Student: A phenylalanine sits on the loop at the tail of this target, the molybdopterin synthase sulfur carrier subunit from Ktedonobacterales. How should a minibinder meet it and the surface nearby?

The target is: MSDPVKVTATLRLPSTLSAYSGGKSQITVEAATVEQLLDALHKEHPLVWERLCTEQGAIREHVRIFVNNQLISGDEGLKTVLQPGQEVIVLPTTFNV

The starting binder is: SNPAANIYRYLIREAAKDDPGARKELDDILDGMPDLTEDQLKELARALVKAIKAGRIKRKYVEALKLAFEVTAWMQGADAEAVVAVFDQVDQ

Folding the sequences together gives this model.
């Protein structure tokens, strides 16, 4: 099975994360999967990445990621293939912490 | 069903999970939010700001509300930045 082809995907950042993106509400990345998107984010926007992932590279317990408005979950969620023009929405849900 | 509803209802339920009364109140206030125009979203946001300043809604829910409105505006192609900026009035 061939590897998925990288696409230009839009990562939407809520205003609660704008301090870590230099004020950007959107970041475009080249990635084939959610996992690759997070890897690209780690290299290009490490401060945003640190708000979403642990040092071990796992998604933080209270962070939710939506691809095409569907919540992804578990290890299968990281393998989610991105389609051109899809939006990835990352939401920190630690409102009660 | 409306994709934005999946997201904002999730956000509100997570933010208010320890306060069933607040969760119910917010669920009721935000019912039908994805059907609102940009101007109606701003009007609702202003009503929420007023409620927060009056102490009827706890300030701790502001971030969840901003996220809910931001996502809803995104799904409509509305000016999400303008909608969310209404919540800046909480501090004025």
């Amino acid at each position: 099975m061939s590897d998925p082809v990288k696409v230009t995907a839009t990562l939407r950042l809520p205003s609660t994360l704008s301090a870590y993106s230099g004020g950007k509400s959107q970041i475009t990345v080249e990635a084939a999967t959610v996992e690759q998107l997070l890897d690209a984010l780690h290299k290009e926007h490490p401060l945003v990445w640190e708000r979403l992932c642990t040092e071990q590279g796992a998604i933080r317990e209270h962070v939710r990621i939506f691809v095409n408005n569907q919540l992804i979950s578990g290890d299968e969620g990281l393998k989610t293939v991105l389609q051109p023009g899809q939006e990835v929405i990352v939401l920190p849900t630690t409102f009660n912490v | 069903s409306n994709p934005a509803a999946n997201i904002y209802r999730y956000l509100i339920r997570e933010a208010a999970k320890d306060d069933p009364g607040a969760r119910k109140e917010l669920d009721d206030i935000l019912d039908g939010m994805p059907d609102l125009t940009e101007d109606q979203l701003k009007e609702l946001a202003r009503a929420l700001v007023k409620a927060i300043k009056a102490g009827r809604i706890k300030r701790k829910y502001v971030e969840a509300l901003k996220l809910a409105f931001e996502v809803t505006a995104w799904m409509q192609g509305a000016d999400a930045e303008a909608v969310v900026a209404v919540f800046d009035q909480v501090d004025q």

Tutor: That is the target's F95, and the binder approaches the site with helices 1 and 4. Every structure and outcome here is computed, and none is measured. Each candidate is compared with the reference, the best design so far.

Student: Take E63D with W74Y. The binder's E63 touches target T16, and W74 covers R12, L13, P14 and I89.

Tutor: The pair is predicted to be very damaging. No reliable pose emerges. Both side chains shrink and may lose their reach, but their effects can't be separated.

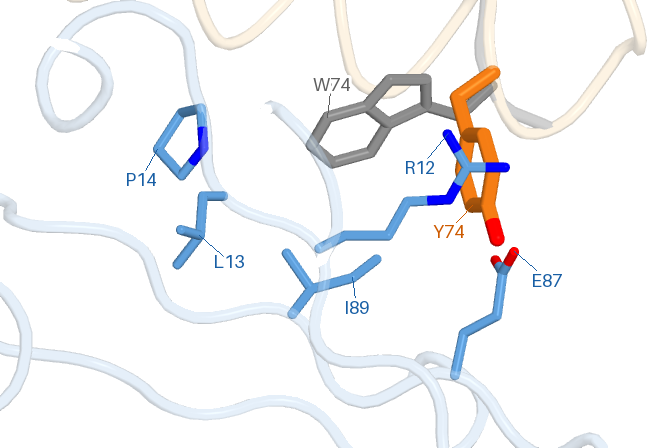
W74Y on the earlier pose near R12, P14 and I89, with the old side chain gray, the new one orange and target residues blue. Throughout, dashed lines are the polar contacts of just the one model drawn; the text goes by what most predictions agree on, which may be fewer bonds.

Student: What about L67A? That helix 4 leucine lies against target P14 and F95.

Tutor: It is expected to enhance affinity greatly and becomes the reference. A67 keeps P14 as the binder shifts: A64 reaches T93, A68 reaches L91, and K60 hydrogen-bonds to the V97 backbone. The leucine's bulk probably obstructs this seating.

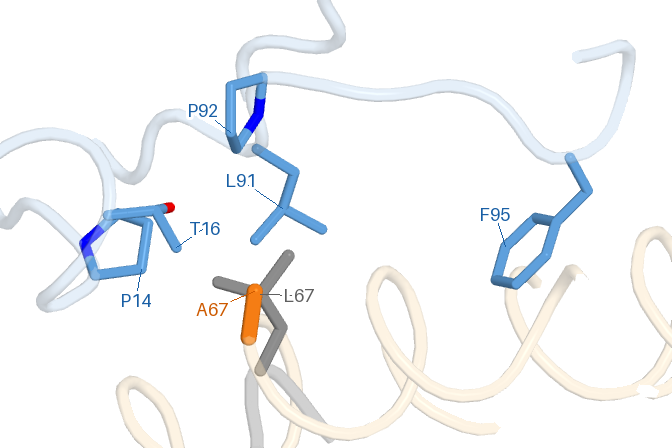
L67A beside target P14, L91 and F95.

Student: And L11M, on helix 1, where the leucine now touches target F95?

Tutor: It scores far below the reference. Methionine reaches F66, L91 and T93 instead, and the pose moves, costing K60 and A64 their hold on the tail. The longer chain seems to favor a different seating.

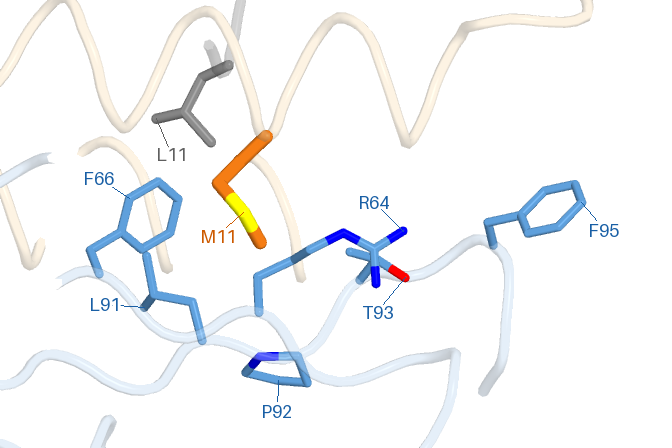
L11M among target F66, L91, T93 and F95.

Student: A64D puts a charge where alanine meets target T93 and F95.

Tutor: That candidate is less likely to bind, by the model. D64 hydrogen-bonds to T94, but the binder shifts, and I7 loses N69 while Y10 loses R64. The gain on helix 4 apparently comes at helix 1's expense.

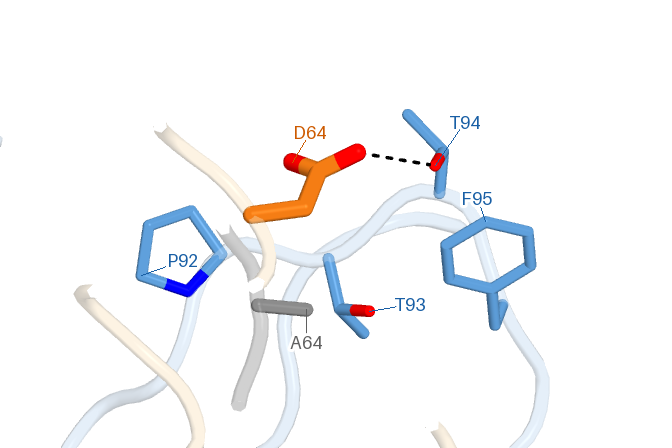
A64D beside target T93, T94 and F95.

Student: How do E14Y and A15R fare? Both original residues rest on target F95.

Tutor: They are computed to be strongly unfavorable, with no dependable pose. Two large side chains might crowd the ring, though either could be responsible.

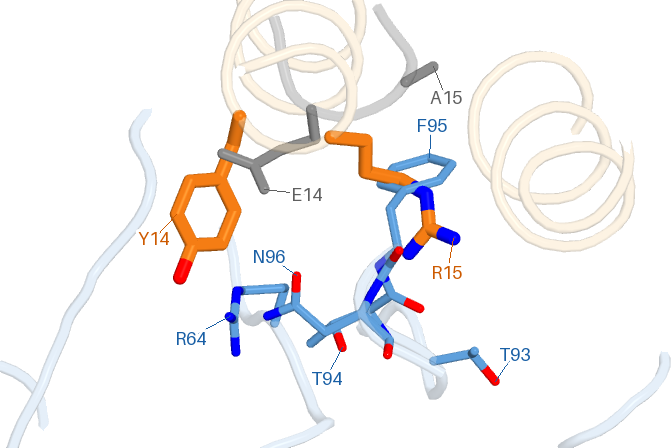
E14Y and A15R on the earlier pose, near target R64, F95 and N96.

Student: Now I7A with A64L. I7 contacts target F66 and N69, and A64 contacts T93 and F95.

Tutor: These are expected to reduce affinity sharply, and the binder's placement becomes uncertain. Alanine may leave a gap at F66, or leucine may overfill the space by the tail.

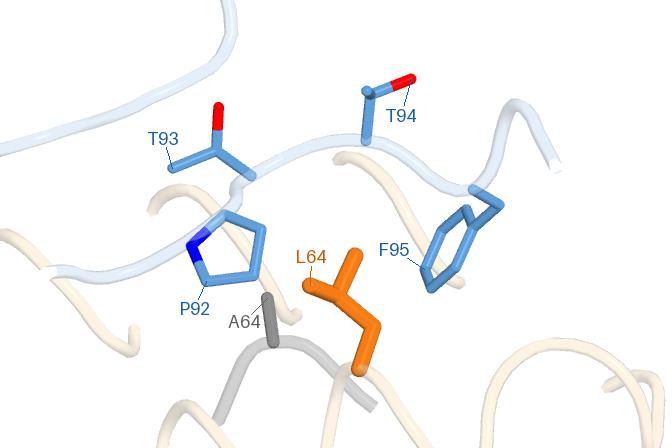
A64L beside target T93, T94 and F95.

Student: Suppose A64D, at that same T93 and F95 patch, comes with A4L. A4 only grazes target N69.

Tutor: This is predicted to be advantageous, and both edits enter the reference. L4 settles against N69, while D64 hydrogen-bonds to the side chain and backbone of T94. Since A64D alone scores below the same reference, A4L makes the difference here, perhaps by steadying helix 1.

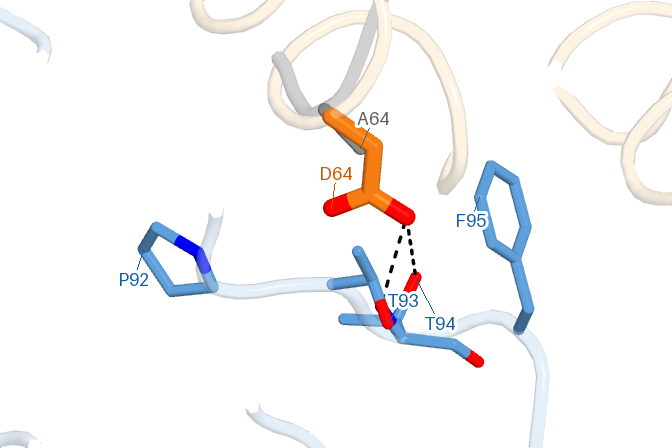
A64D with target P92, T93, T94 and F95.

Student: What of L4T, Y61I and V71W? L4 touches target N69, Y61 touches F95, and V71 sits on P14 and I89.

Tutor: The model makes this candidate far less likely to bind and finds no convincing pose. Tryptophan may be too big for the valine's niche, but the other edits could contribute too.

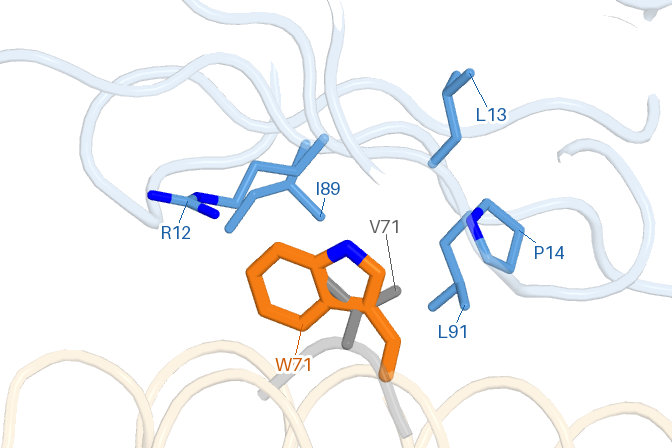
V71W near target P14, I89 and L91.

Student: Then I7V, T72I and W74E? I7 meets target F66 and N69, T72 has no stable partner, and W74 now touches S25.

Tutor: Together they are computed to be favorable, and all are carried forward. V7 keeps the same partners, I72 has no lasting contact, and E74 just brushes S25. Binder K17 trades its hydrogen bond to the F95 backbone for one to N96. These contacts don't explain the gain well, and no single edit can claim it.

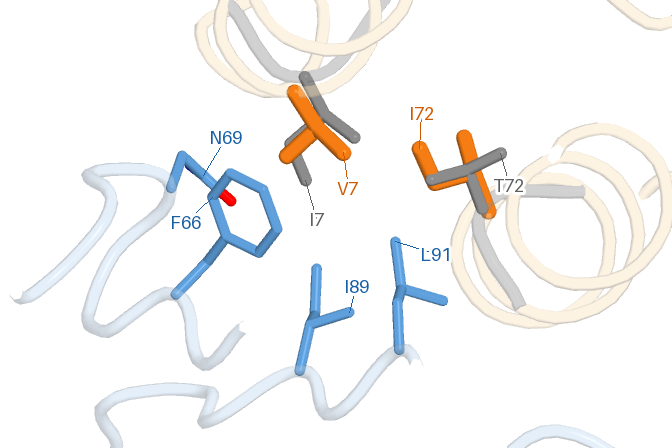
I7V and T72I with target F66, N69, I89 and L91.

Student: Consider E70I with M75N. E70 hydrogen-bonds to the side chain and backbone of target S15, and M75 lies across R12, E87 and I89.

Tutor: The pair falls far below the reference in predicted binding. Isoleucine can't make those hydrogen bonds and hardly reaches S15. N75 bonds to R12 and E87 but gives up I89, as does V71. The new polar contacts apparently can't repay the losses.

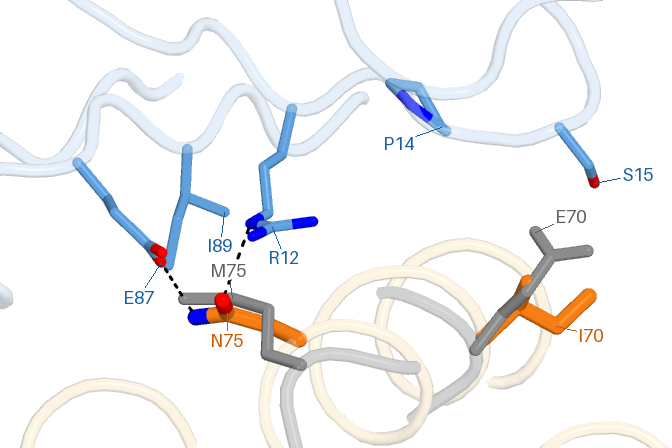
M75N and E70I beside target R12, S15, E87 and I89.

Student: What happens with E14K and A15R? E14 leans on target F95, which A15 now only skims.

Tutor: A large drop in affinity is expected. Neither new residue finds a steady partner, and Y10 and L11 lose F95 too. Added positive charge might sit poorly near target R64, though the edits remain untested separately.

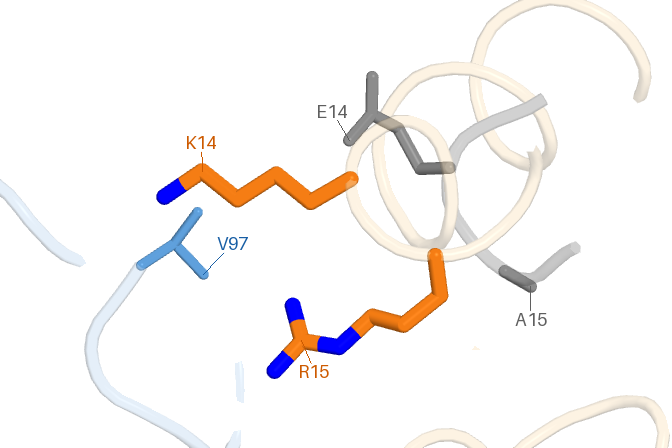
E14K and A15R near target V97, with the old binder laid onto the new pose.

Student: And Y10H, A67I and V71R? Y10 hydrogen-bonds to target R64 and touches F66, L71 and F95. A67 meets P14, and V71 meets P14 and I89.

Tutor: That set is predicted to be severely damaging, leaving no trustworthy pose. Histidine shortens a well-connected ring, isoleucine restores bulk at 67, and arginine brings charge to a nonpolar patch. Any of these could matter.

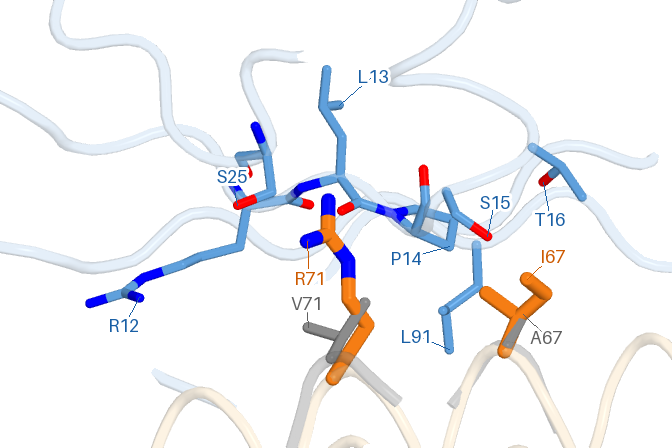
V71R and A67I on the earlier pose, near target R12, P14 and L91.

Student: How about A15V with K60R? A15 is at the edge of target F95, and K60 bonds to the V97 backbone.

Tutor: They are predicted to be tolerated, scoring about level, so the reference stays. V15 makes fuller contact with F95, while R60 loses the bond and only grazes T94 and N96. Gain and loss may cancel.

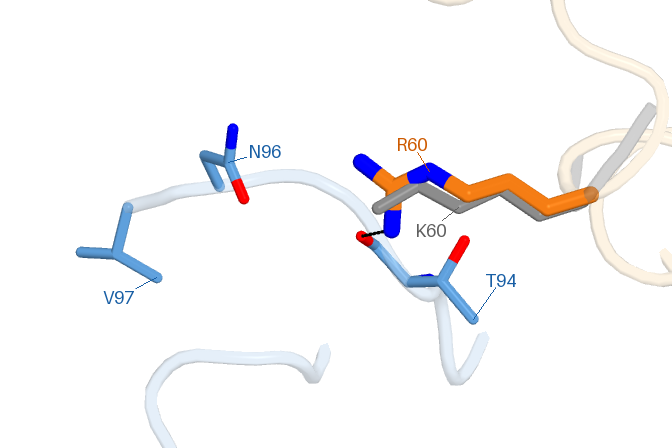
K60R near target T94, N96 and V97.

Student: K60Y also replaces that V97 partner, alongside D64S. D64 touches target T93 and bonds to T94.

Tutor: Predicted affinity is about unchanged, and neither edit is kept. S64 preserves the T94 hydrogen bonds, and Y60 bonds to T94 through its backbone. This suggests that position 64 can do its job without a charge.

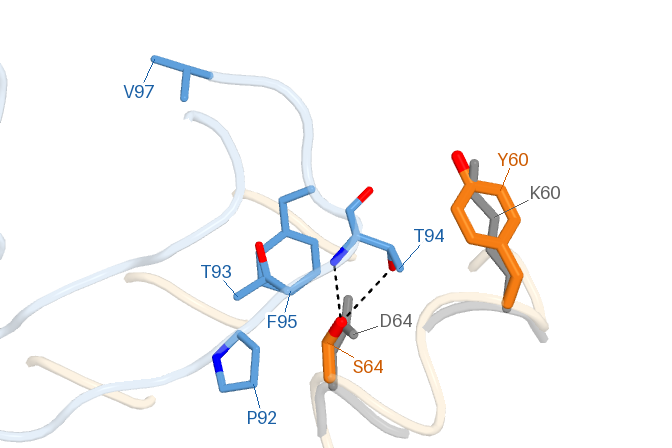
D64S and K60Y beside target T93, T94, F95 and V97.

Student: What do E14D and K17E do? E14 touches target F95, and K17, in a binder loop, bonds to N96.

Tutor: They are computed to be unfavorable. D14 forms a salt bridge with R64, but Y10 loses both R64 and F95, and E17 has no steady partner. The aspartate may be drawing R64 away from the tyrosine.

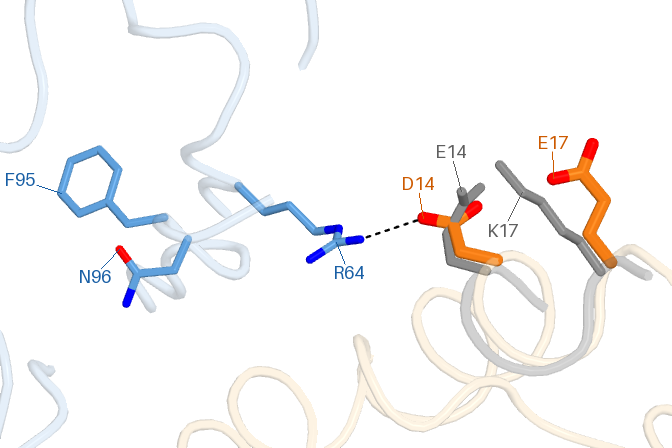
E14D and K17E near target R64, F95 and N96.

Student: And L4T, Y61L and A67M, whose original residues touch target N69, F95 and P14, respectively?

Tutor: This candidate scores below the reference. M67 spreads over P14, L91, P92 and T93, and L61 keeps F95, but T4 scarcely reaches N69 and K17 loses N96. Renewed bulk at 67 or a looser helix 1 could account for it.

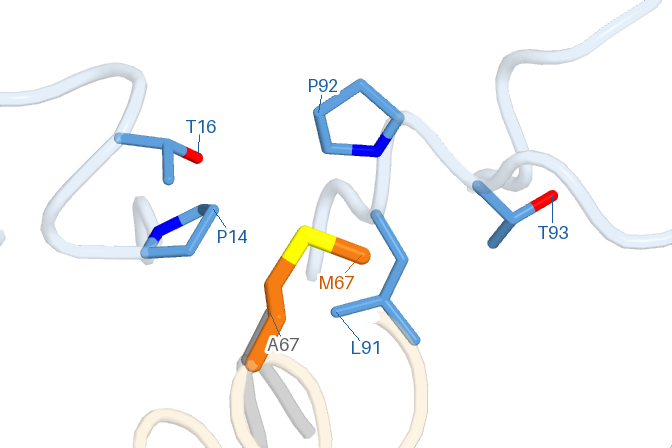
A67M among target P14, L91, P92 and T93.

Student: Which design comes out best overall?

Tutor: The one carrying A4L, I7V, A64D, L67A, T72I and W74E. It is predicted to bind far better than the start, with a confidently modelled interface.

Its sequence is: SNPLANVYRYLIREAAKDDPGARKELDDILDGMPDLTEDQLKELARALVKAIKAGRIKRKYVEDLKAAFEVIAEMQGADAEAVVAVFDQVDQ

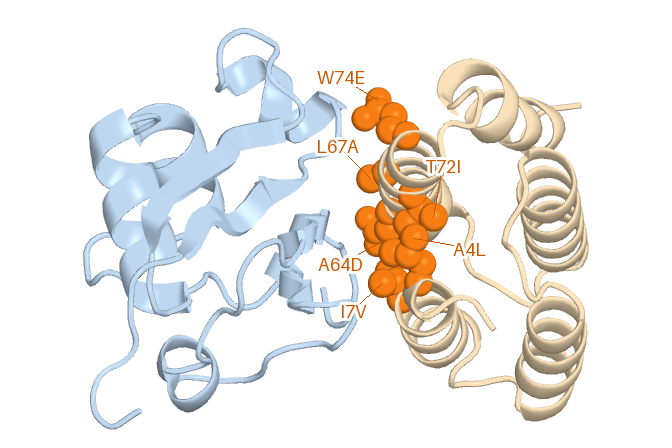
The final complex, with the target pale blue, the binder pale orange and side chains changed from the start as orange spheres.

Student: So what does this target want from a binder?

Tutor: The predictions favor surrounding target F95 with the binder's Y10, L11, E14 and Y61, with Y10 also bonding to R64. Helix 1 does well with leucine at 4 against N69 and a branched nonpolar residue at 7 against F66. On helix 4, they favor alanine at 67 over P14, the clearest single gain, and a short hydrogen-bonding residue at 64 for T94, provided L4 is present. The best design also keeps A68 on L91, E70 bonded to S15, and nonpolar V71 and M75 on I89.

They argue against leucine at 67 and methionine at 11. On weaker evidence from combined edits, avoid other bulk at 64, 67 or 71, positive charge at 14 and 15, and giving up the S15 bonds. An added contact seems to help only when both helices stay seated.